# Reading a nanobody interface against a DUF2267 domain-containing protein

Target, a DUF2267 domain-containing protein from Actinomycetes: MQYEEFIAQVCQDASIGDRTRAESAVEASLHVLGQRLAGSEPLDLAAQLPARLREVLTGHQDTGETFGVDEFCRRVAQREGNHASPDAALDHARAVLGTVARTVGAREVDQLRSQLPPGYTVLMQ

Starting binder, a nanobody, numbered sequentially along its chain: QVQLQESGGGLVQAGGSLRLSCAASGSLSRVLLSGWYRQAPGKQRELVAAITSKGLTDYANSVKGRFTISRDNAANTVYLQMNSLKPEDTAVYYCNVLRKEYSRSLGSYWGQGTQVTVSS

Co-folded model of the target and the binder:
Amino acid sequence: MQYEEFIAQVCQDASIGDRTRAESAVEASLHVLGQRLAGSEPLDLAAQLPARLREVLTGHQDTGETFGVDEFCRRVAQREGNHASPDAALDHARAVLGTVARTVGAREVDQLRSQLPPGYTVLMQ
Amino acid sequence: QVQLQESGGGLVQAGGSLRLSCAASGSLSRVLLSGWYRQAPGKQRELVAAITSKGLTDYANSVKGRFTISRDNAANTVYLQMNSLKPEDTAVYYCNVLRKEYSRSLGSYWGQGTQVTVSS
């Protein structure tokens, strides 16, 4: 999936009418996902994403933070700042993670699910 | 700021049931995500169940089919119905809500916890 197609899919899934806001949603969710993932998983996912998004995901290598879905959404909202209402963070995170799951292979989706606690499935449904 | 008050914990025989309640001091209409977590001695806190403001639910595999999360916006309360309890369910249970704040941010709030003990 190319960068423009990735952004368009997120716009559609989260009903975002503005490209700048969609890019902010994508950046925020991938950044926080990179903080949550450990080991080689950010690199494995990034290899299958559009080139413009790879460093967003991999910028926090080996941080290994173990926060739940509540903190995930809080960080997404904080990072989006004025580009989104904070109550949209859950929908934005769902749209971004759903688009990642459609972009990467089944093995990488399984690896992603294996690192995330059960509560994260509300983001991946 | 929101305060959460858990209740309904206690001692129960294996196979029994308990219903946990989490009463919020403010409206749940601003709450995007609610959850019940548990922590057994010497273990990390884990999510047990979650429910979104739109009613989407998720459960830990160890409790699927036995536990049910729900929310009552009129009562400003989140519930966890726990059936077919096992000794492995013994833990302190914590309520959590993720709430929209007036400062254009999200706040994560935790209750003080309620002890659930399941005897064999």

The structures and verdicts below are all computed; no binding has been measured.

## Step 1: L32W, D58T and N96Y

Would the L32W, D58T, N96Y variant bind the target less well than the current lead, here the starting binder?

Prediction: Yes, much less well. In the lead, binder L32 in CDR1 packs on target D87, D58 in CDR2 hydrogen-bonds to target T121, and N96 in CDR3 just grazes target D70. With all three changed, the model finds no placement it can trust, so the new contacts can't be read. T58 lacks the acid's negative charge, which may be part of the loss, but the three changes can't be separated. The starting binder remains the lead.

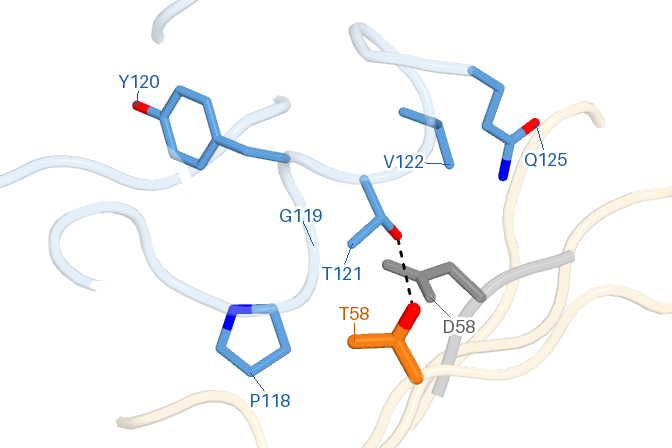
Close-up of D58T near target residues G119, T121 and V122, with the old side chain in gray, the new one in orange and the target's residues in blue. Only one of the repeated predictions is pictured each time, with dashes for its possible hydrogen bonds; the text counts only contacts that most of the models share.

## Step 2: T57L and N96E

What verdict would you give T57L with N96E for binding the target?

Prediction: Strongly unfavourable; binding goes down by a wide margin. Both residues sit at the edge of the lead's interface, T57 in CDR2 lightly touching target Q125 and N96 in CDR3 lightly touching target D70. The changed binder has no dependable placement on the target. E96 would put a negative charge near the acid D70, and like charges repel, so that is one plausible cost. L57 may matter too. Neither change is kept.

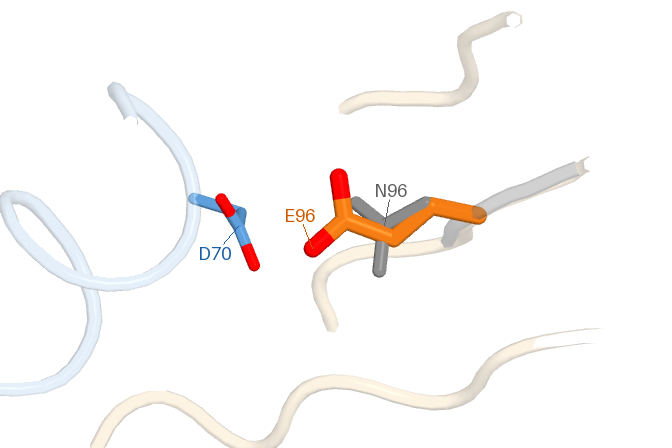
Close-up of N96E beside target residue D70, with the variant laid onto the earlier design's pose.

## Step 3: L32K and L106H

Does the L32K, L106H variant weaken or strengthen the association of the binder with the target?

Prediction: It weakens it, and severely. L32 packs on target D87. L106, in CDR3, packs on target C73, R74, A77 and P86, a broader set of neighbours. The model can't place the variant reliably. H106 is more polar than leucine, which probably suits that largely greasy setting less well. K32 brings a positive charge towards the acid D87, yet this doesn't rescue the pair. The lead is unchanged.

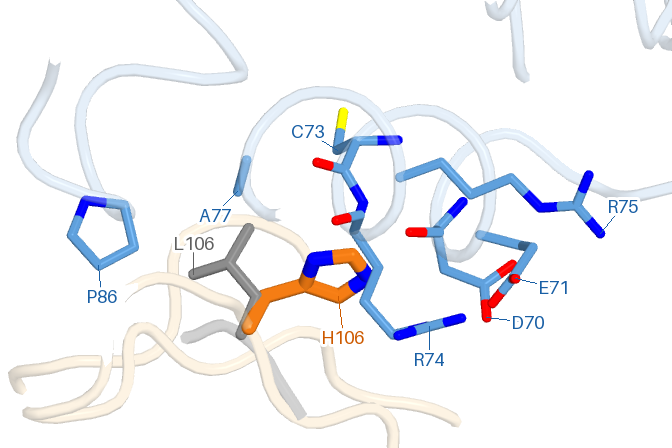
Close-up of L106H among target residues C73, R74, A77 and P86, with the variant laid onto the earlier design's pose.

## Step 4: L56K, Y59R and N96G

After L56K, Y59R and N96G, how well does this binder bind?

Prediction: Probably far less well than before. In the lead, L56 in CDR2 packs on target V122 and Q125, Y59 in CDR2 has no lasting contact with the target, and N96 only brushes D70. Once changed, the binder loses any clear position on the target. K56 swaps a greasy side chain for a charged one beside V122, a likely mismatch. The contacts give no reason for Y59R or N96G to matter, though either might. The starting binder still leads.

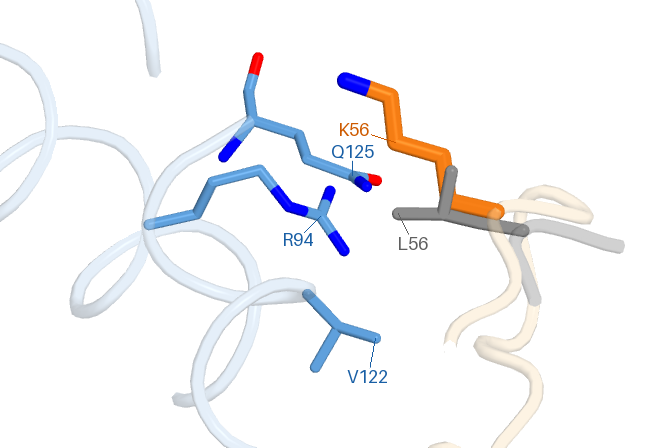
Close-up of L56K near target residues R94, V122 and Q125.

## Step 5: K100Y and L106E

Assume K100Y and L106E were introduced. Is binding to the target predicted to drop?

Prediction: Yes, predicted to drop sharply. K100, in CDR3, both packs on target D87 and forms a salt bridge with it, while L106 fills its place against C73, R74, A77 and P86. The variant gives no trustworthy arrangement. E106 sets a charged group where leucine offered a greasy one, and the nearby R74 evidently doesn't make up for it. Y100 can't form the salt bridge, but its share of the loss is unknown. Both changes are dropped.

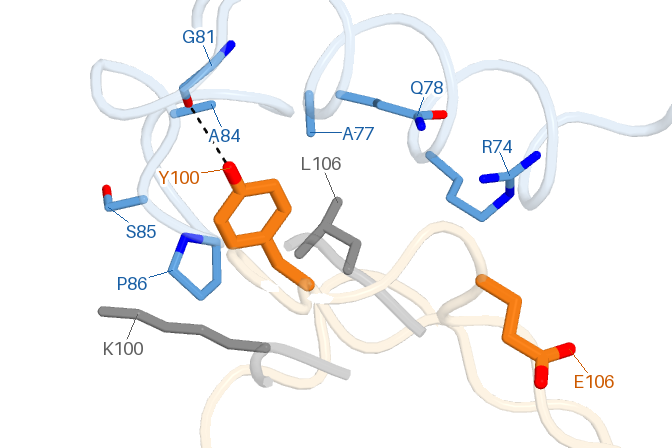
Close-up of K100Y and L106E near target residues R74, A77 and P86.

## Step 6: R104L and S108F

Statement: R104L with S108F would impair recognition of the target. True?

Prediction: True, recognition would be badly impaired. In CDR3, the side chain of R104 hydrogen-bonds to the backbone of target A84, and S108 hydrogen-bonds to target D70. The model has no firm placement for the changed binder. F108 is large and nonpolar where a small polar residue faced an acid, which is a plausible problem. L104 can't make the arginine's hydrogen bond either, but the pair was tried only together. The lead stays as it was.

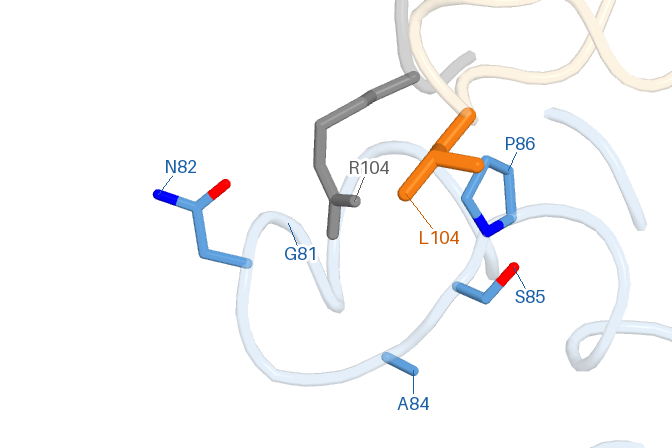
Close-up of R104L near target residues N82, A84 and P86, with the variant laid onto the earlier design's pose.

## Step 7: L32R and L56N

Would the L32R, L56N variant bind the target less well than the current lead?

Prediction: Yes, far less well. L32 packs on target D87, and L56 packs on V122 and Q125. With both replaced, no reliable arrangement emerges. N56 is polar, so it probably makes a poorer partner for V122 than leucine does. R32, like K32 earlier, offers D87 an opposite charge without saving the variant it belongs to. The starting binder is kept.

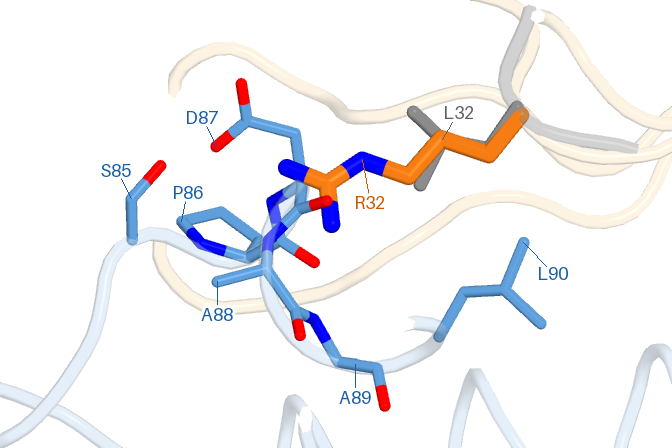
Close-up of L32R near target residues P86, D87 and L90, with the variant laid onto the earlier design's pose.

## Step 8: L56N and D58Y

What verdict would you give L56N with D58Y for binding the target?

Prediction: Very unfavourable; binding goes down steeply. These neighbours in CDR2 meet the same end of the target, L56 packing on V122 and Q125 and D58 hydrogen-bonding to T121. The model again can't settle where the binder sits. Y58, like T58 before it, lacks the acid's charge, a plausible weakness. N56 is also present, so the blame can't be assigned. Nothing is carried forward.

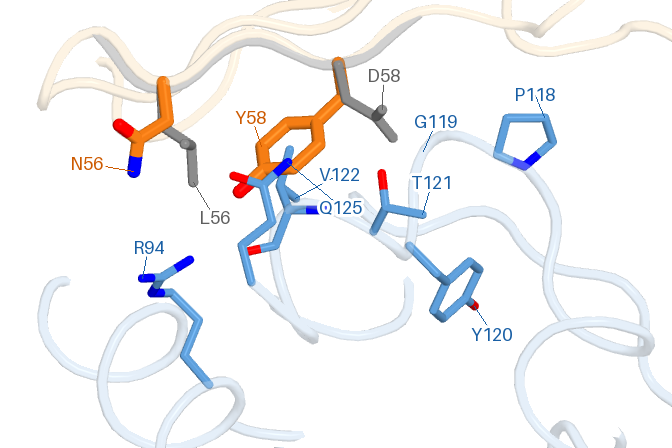
Close-up of L56N and D58Y near target residues R94, T121, V122 and Q125, with the variant laid onto the earlier design's pose.

## Step 9: Y102G, S105N and S108T

Does the Y102G, S105N, S108T variant weaken or strengthen the association of the binder with the target?

Prediction: It strengthens it. All three changes lie in CDR3. Position 102 has no lasting contact before or after, and position 105 touches target P86 lightly both times. T108 only grazes D70, where S108 had hydrogen-bonded to it. Elsewhere, L33 now also packs on D70, T52 on V122 and L56 on R94. In exchange, L56 leaves Q125, L98 leaves C73, and R104 gives up its hydrogen bond to the backbone of A84. This mixed ledger doesn't explain the gain or say which change brings it. G102, N105 and T108 all enter the current lead.

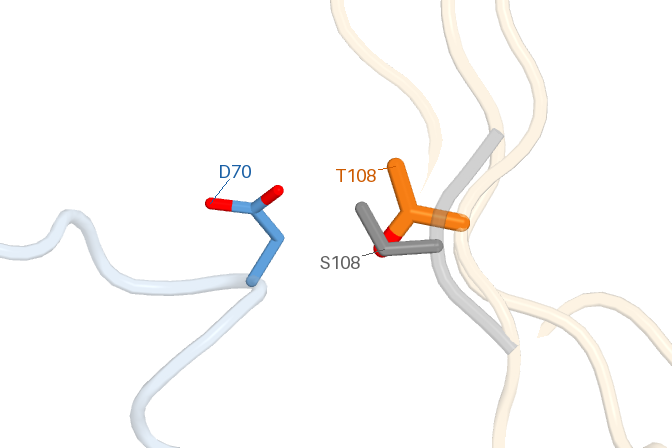
Close-up of S108T beside target residue D70.

## Step 10: T52F and R104Y

After T52F and R104Y, how well does this binder bind?

Prediction: Probably much less well than before. In the new lead, T52 in CDR2 packs on target L90 and V122, and R104 hydrogen-bonds to target N82. The variant yields no placement worth reading. F52 is much bulkier than threonine and may not fit the space between the binder and those residues, though Y104 could equally be at fault. The lead from the previous step stands.

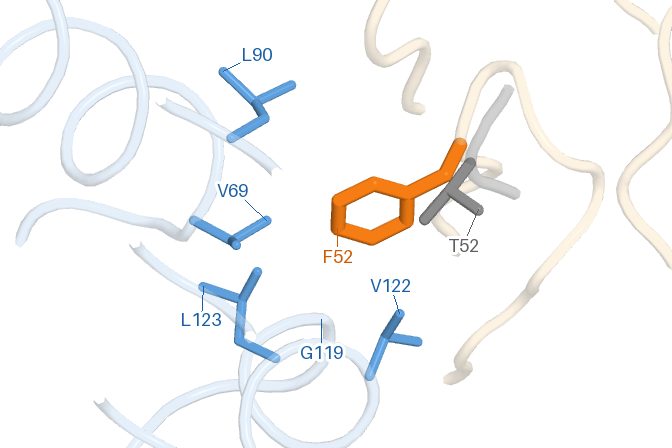
Close-up of T52F near target residues L90, V122 and L123.

## Step 11: K100R and R104T

Assume K100R and R104T were introduced. Is binding to the target predicted to drop?

Prediction: No, it's predicted to rise. In the lead, K100 packs on target P86 and D87 without a salt bridge. R100 keeps that packing and adds a salt bridge with D87. T104 gives up R104's hydrogen bond to N82 and only skims A77, N82 and P86. The new pairing of opposite charges may outweigh the lost bond, but the two changes arrive together. R100 and T104 join the current lead.

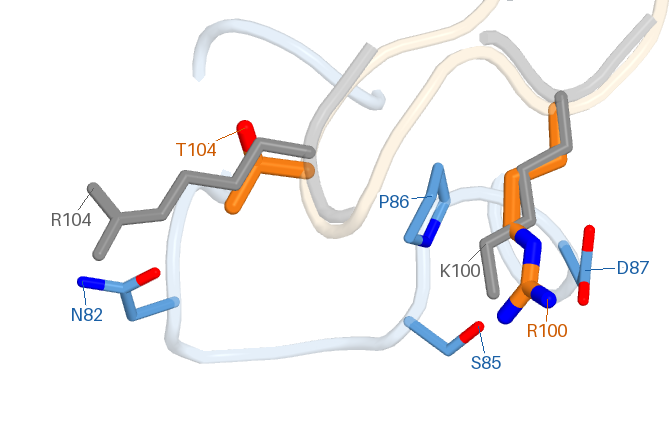
Close-up of K100R and R104T near target residues N82, P86 and D87.

## Step 12: L98M, R100K and N105Y

Statement: L98M, R100K and N105Y would impair recognition of the target. True?

Prediction: True, recognition would be greatly impaired. In CDR3, L98 packs on target D70 and R74, R100 packs on P86 and D87 with a salt bridge to D87, and N105 lightly touches Q78 and P86. The changed binder has no well-defined position. Y105 is far larger than asparagine and may crowd this edge. K100 served in an earlier lead, so lysine there isn't ruled out by itself. The lead keeps L98, R100 and N105.

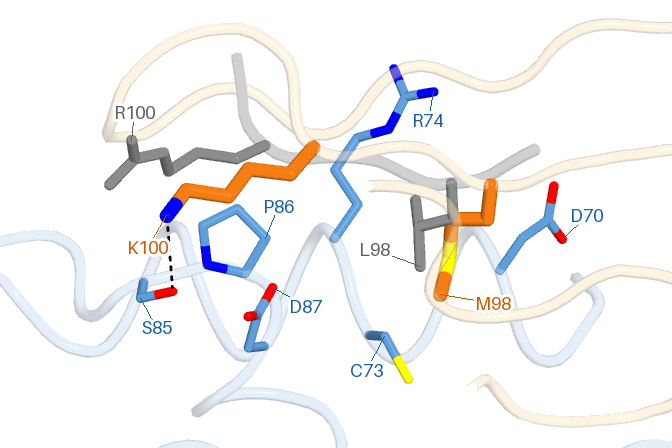
Close-up of L98M and R100K near target residues D70, R74, P86 and D87.

## Step 13: T104D and L106G

Would the T104D, L106G variant bind the target less well than the current lead?

Prediction: Yes, very much less well. T104 makes only light contact with target A77, N82 and P86, whereas L106 packs on C73, R74, A77 and P86. The variant can't be positioned with any assurance. Glycine has no side chain to fill leucine's place, which probably costs packing. D104 may add to the damage. The lead is unchanged.

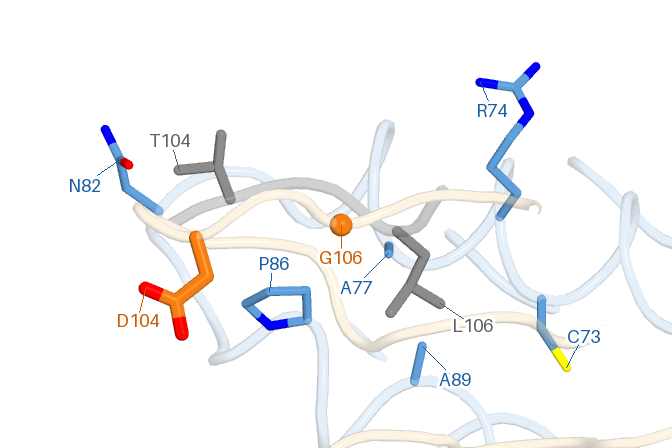
Close-up of T104D and L106G near target residues C73, R74, A77 and P86, with the variant laid onto the earlier design's pose.

## Step 14: T52F and R100E

What verdict would you give T52F with R100E for binding the target?

Prediction: Highly unfavourable; binding goes down a long way. This time the new contacts can be read, and the binder has shifted on the target. F52 packs on V122 and L123 instead of L90 and V122. E100 still packs on P86, and its side chain hydrogen-bonds to the backbone of D87, but the salt bridge is gone. L33 loses L90, L47 loses G119 and L56 loses R94. Placing an acid beside the acid D87 is a plausible cause, though F52 may contribute. Neither change is kept.

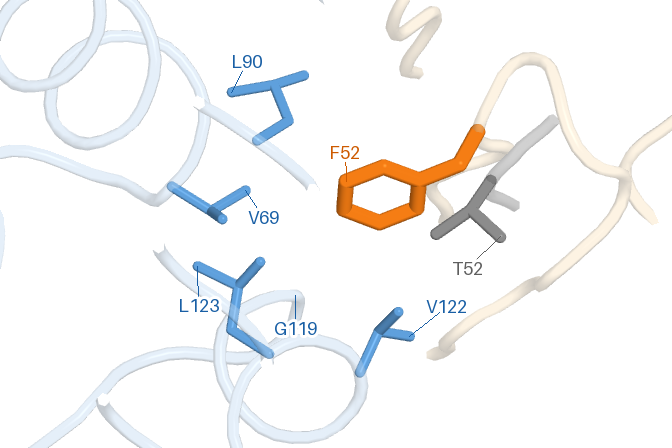
Close-up of T52F near target residues L90, V122 and L123.

## Step 15: R100P and N105S

Does the R100P, N105S variant weaken or strengthen the association of the binder with the target?

Prediction: It strengthens it, by a large margin. P100 only skims target P86 and D87, and R100's salt bridge disappears. Yet the binder's own R30, in CDR1 and unchanged throughout, now forms a salt bridge with D87. S105, a return to the starting residue, still touches P86 lightly, while L47 no longer packs on G119. R30 may be taking over the charge pairing that R100 supplied, but the contacts don't fully account for so large a gain, nor do they divide the credit. P100 and S105 enter the lead.

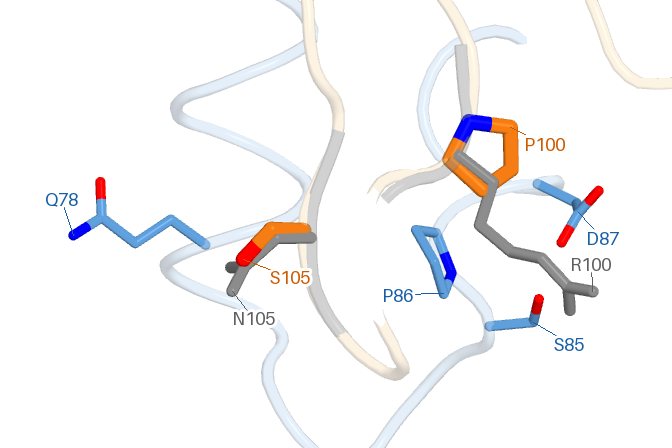
Close-up of R100P and N105S near target residues Q78, P86 and D87.

## The overall best

The last lead is the best design overall, and it is predicted to bind far better than the starting binder. It differs from the start by K100P, Y102G, R104T and S108T.

Final binder: QVQLQESGGGLVQAGGSLRLSCAASGSLSRVLLSGWYRQAPGKQRELVAAITSKGLTDYANSVKGRFTISRDNAANTVYLQMNSLKPEDTAVYYCNVLRPEGSTSLGTYWGQGTQVTVSS

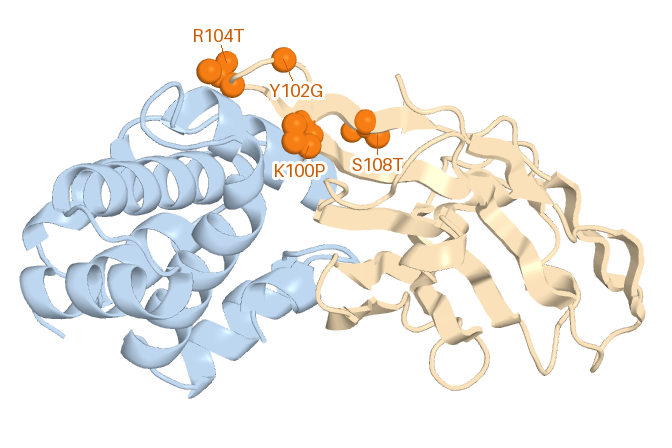
The whole final complex, with the target in pale blue, the binder in pale orange and the side chains that differ from the start as orange spheres.

## What this target wants from a binder

The predictions favor a greasy core with charged and polar contacts around it. L106 is central, packing on target C73, R74, A77 and P86. Histidine, glutamate and glycine there all belong to variants that fare far worse, so a leucine-sized greasy side chain looks safest, though each was tried with a companion. L32, L33 and L98 add greasy contacts around D70, D87 and L90. Tryptophan, lysine and arginine at 32 all appear in losing variants, so keeping leucine is the cautious choice.

In CDR2, L56 is best left greasy, since lysine and asparagine both appear only in poor variants. D58 hydrogen-bonds to T121 and to the backbone of G119 and T121 in the final model. Keep the acid, as threonine and tyrosine both coincide with large losses. T52 suits its place against L90 and V122, and phenylalanine fails there in two different pairings. K54 pairs with D91 and was never varied, so it is a sensible residue to preserve.

D87 favors a positively charged partner, but which residue supplies it can change: K100 at the start, R100 later, R30 at the end. Proline at 100 is therefore acceptable in the final setting, while glutamate beside D87 is best avoided.

At the CDR3 edge, small residues do well: threonine at 104, serine or asparagine at 105, and serine or threonine at 108. Bulky tyrosine at 105 and phenylalanine at 108 appear only in losing variants. Position 96 is a caution, because tyrosine, glutamate and glycine all come with large losses although N96 barely meets the target. The contacts don't say why, so leave it alone until single changes can separate the causes.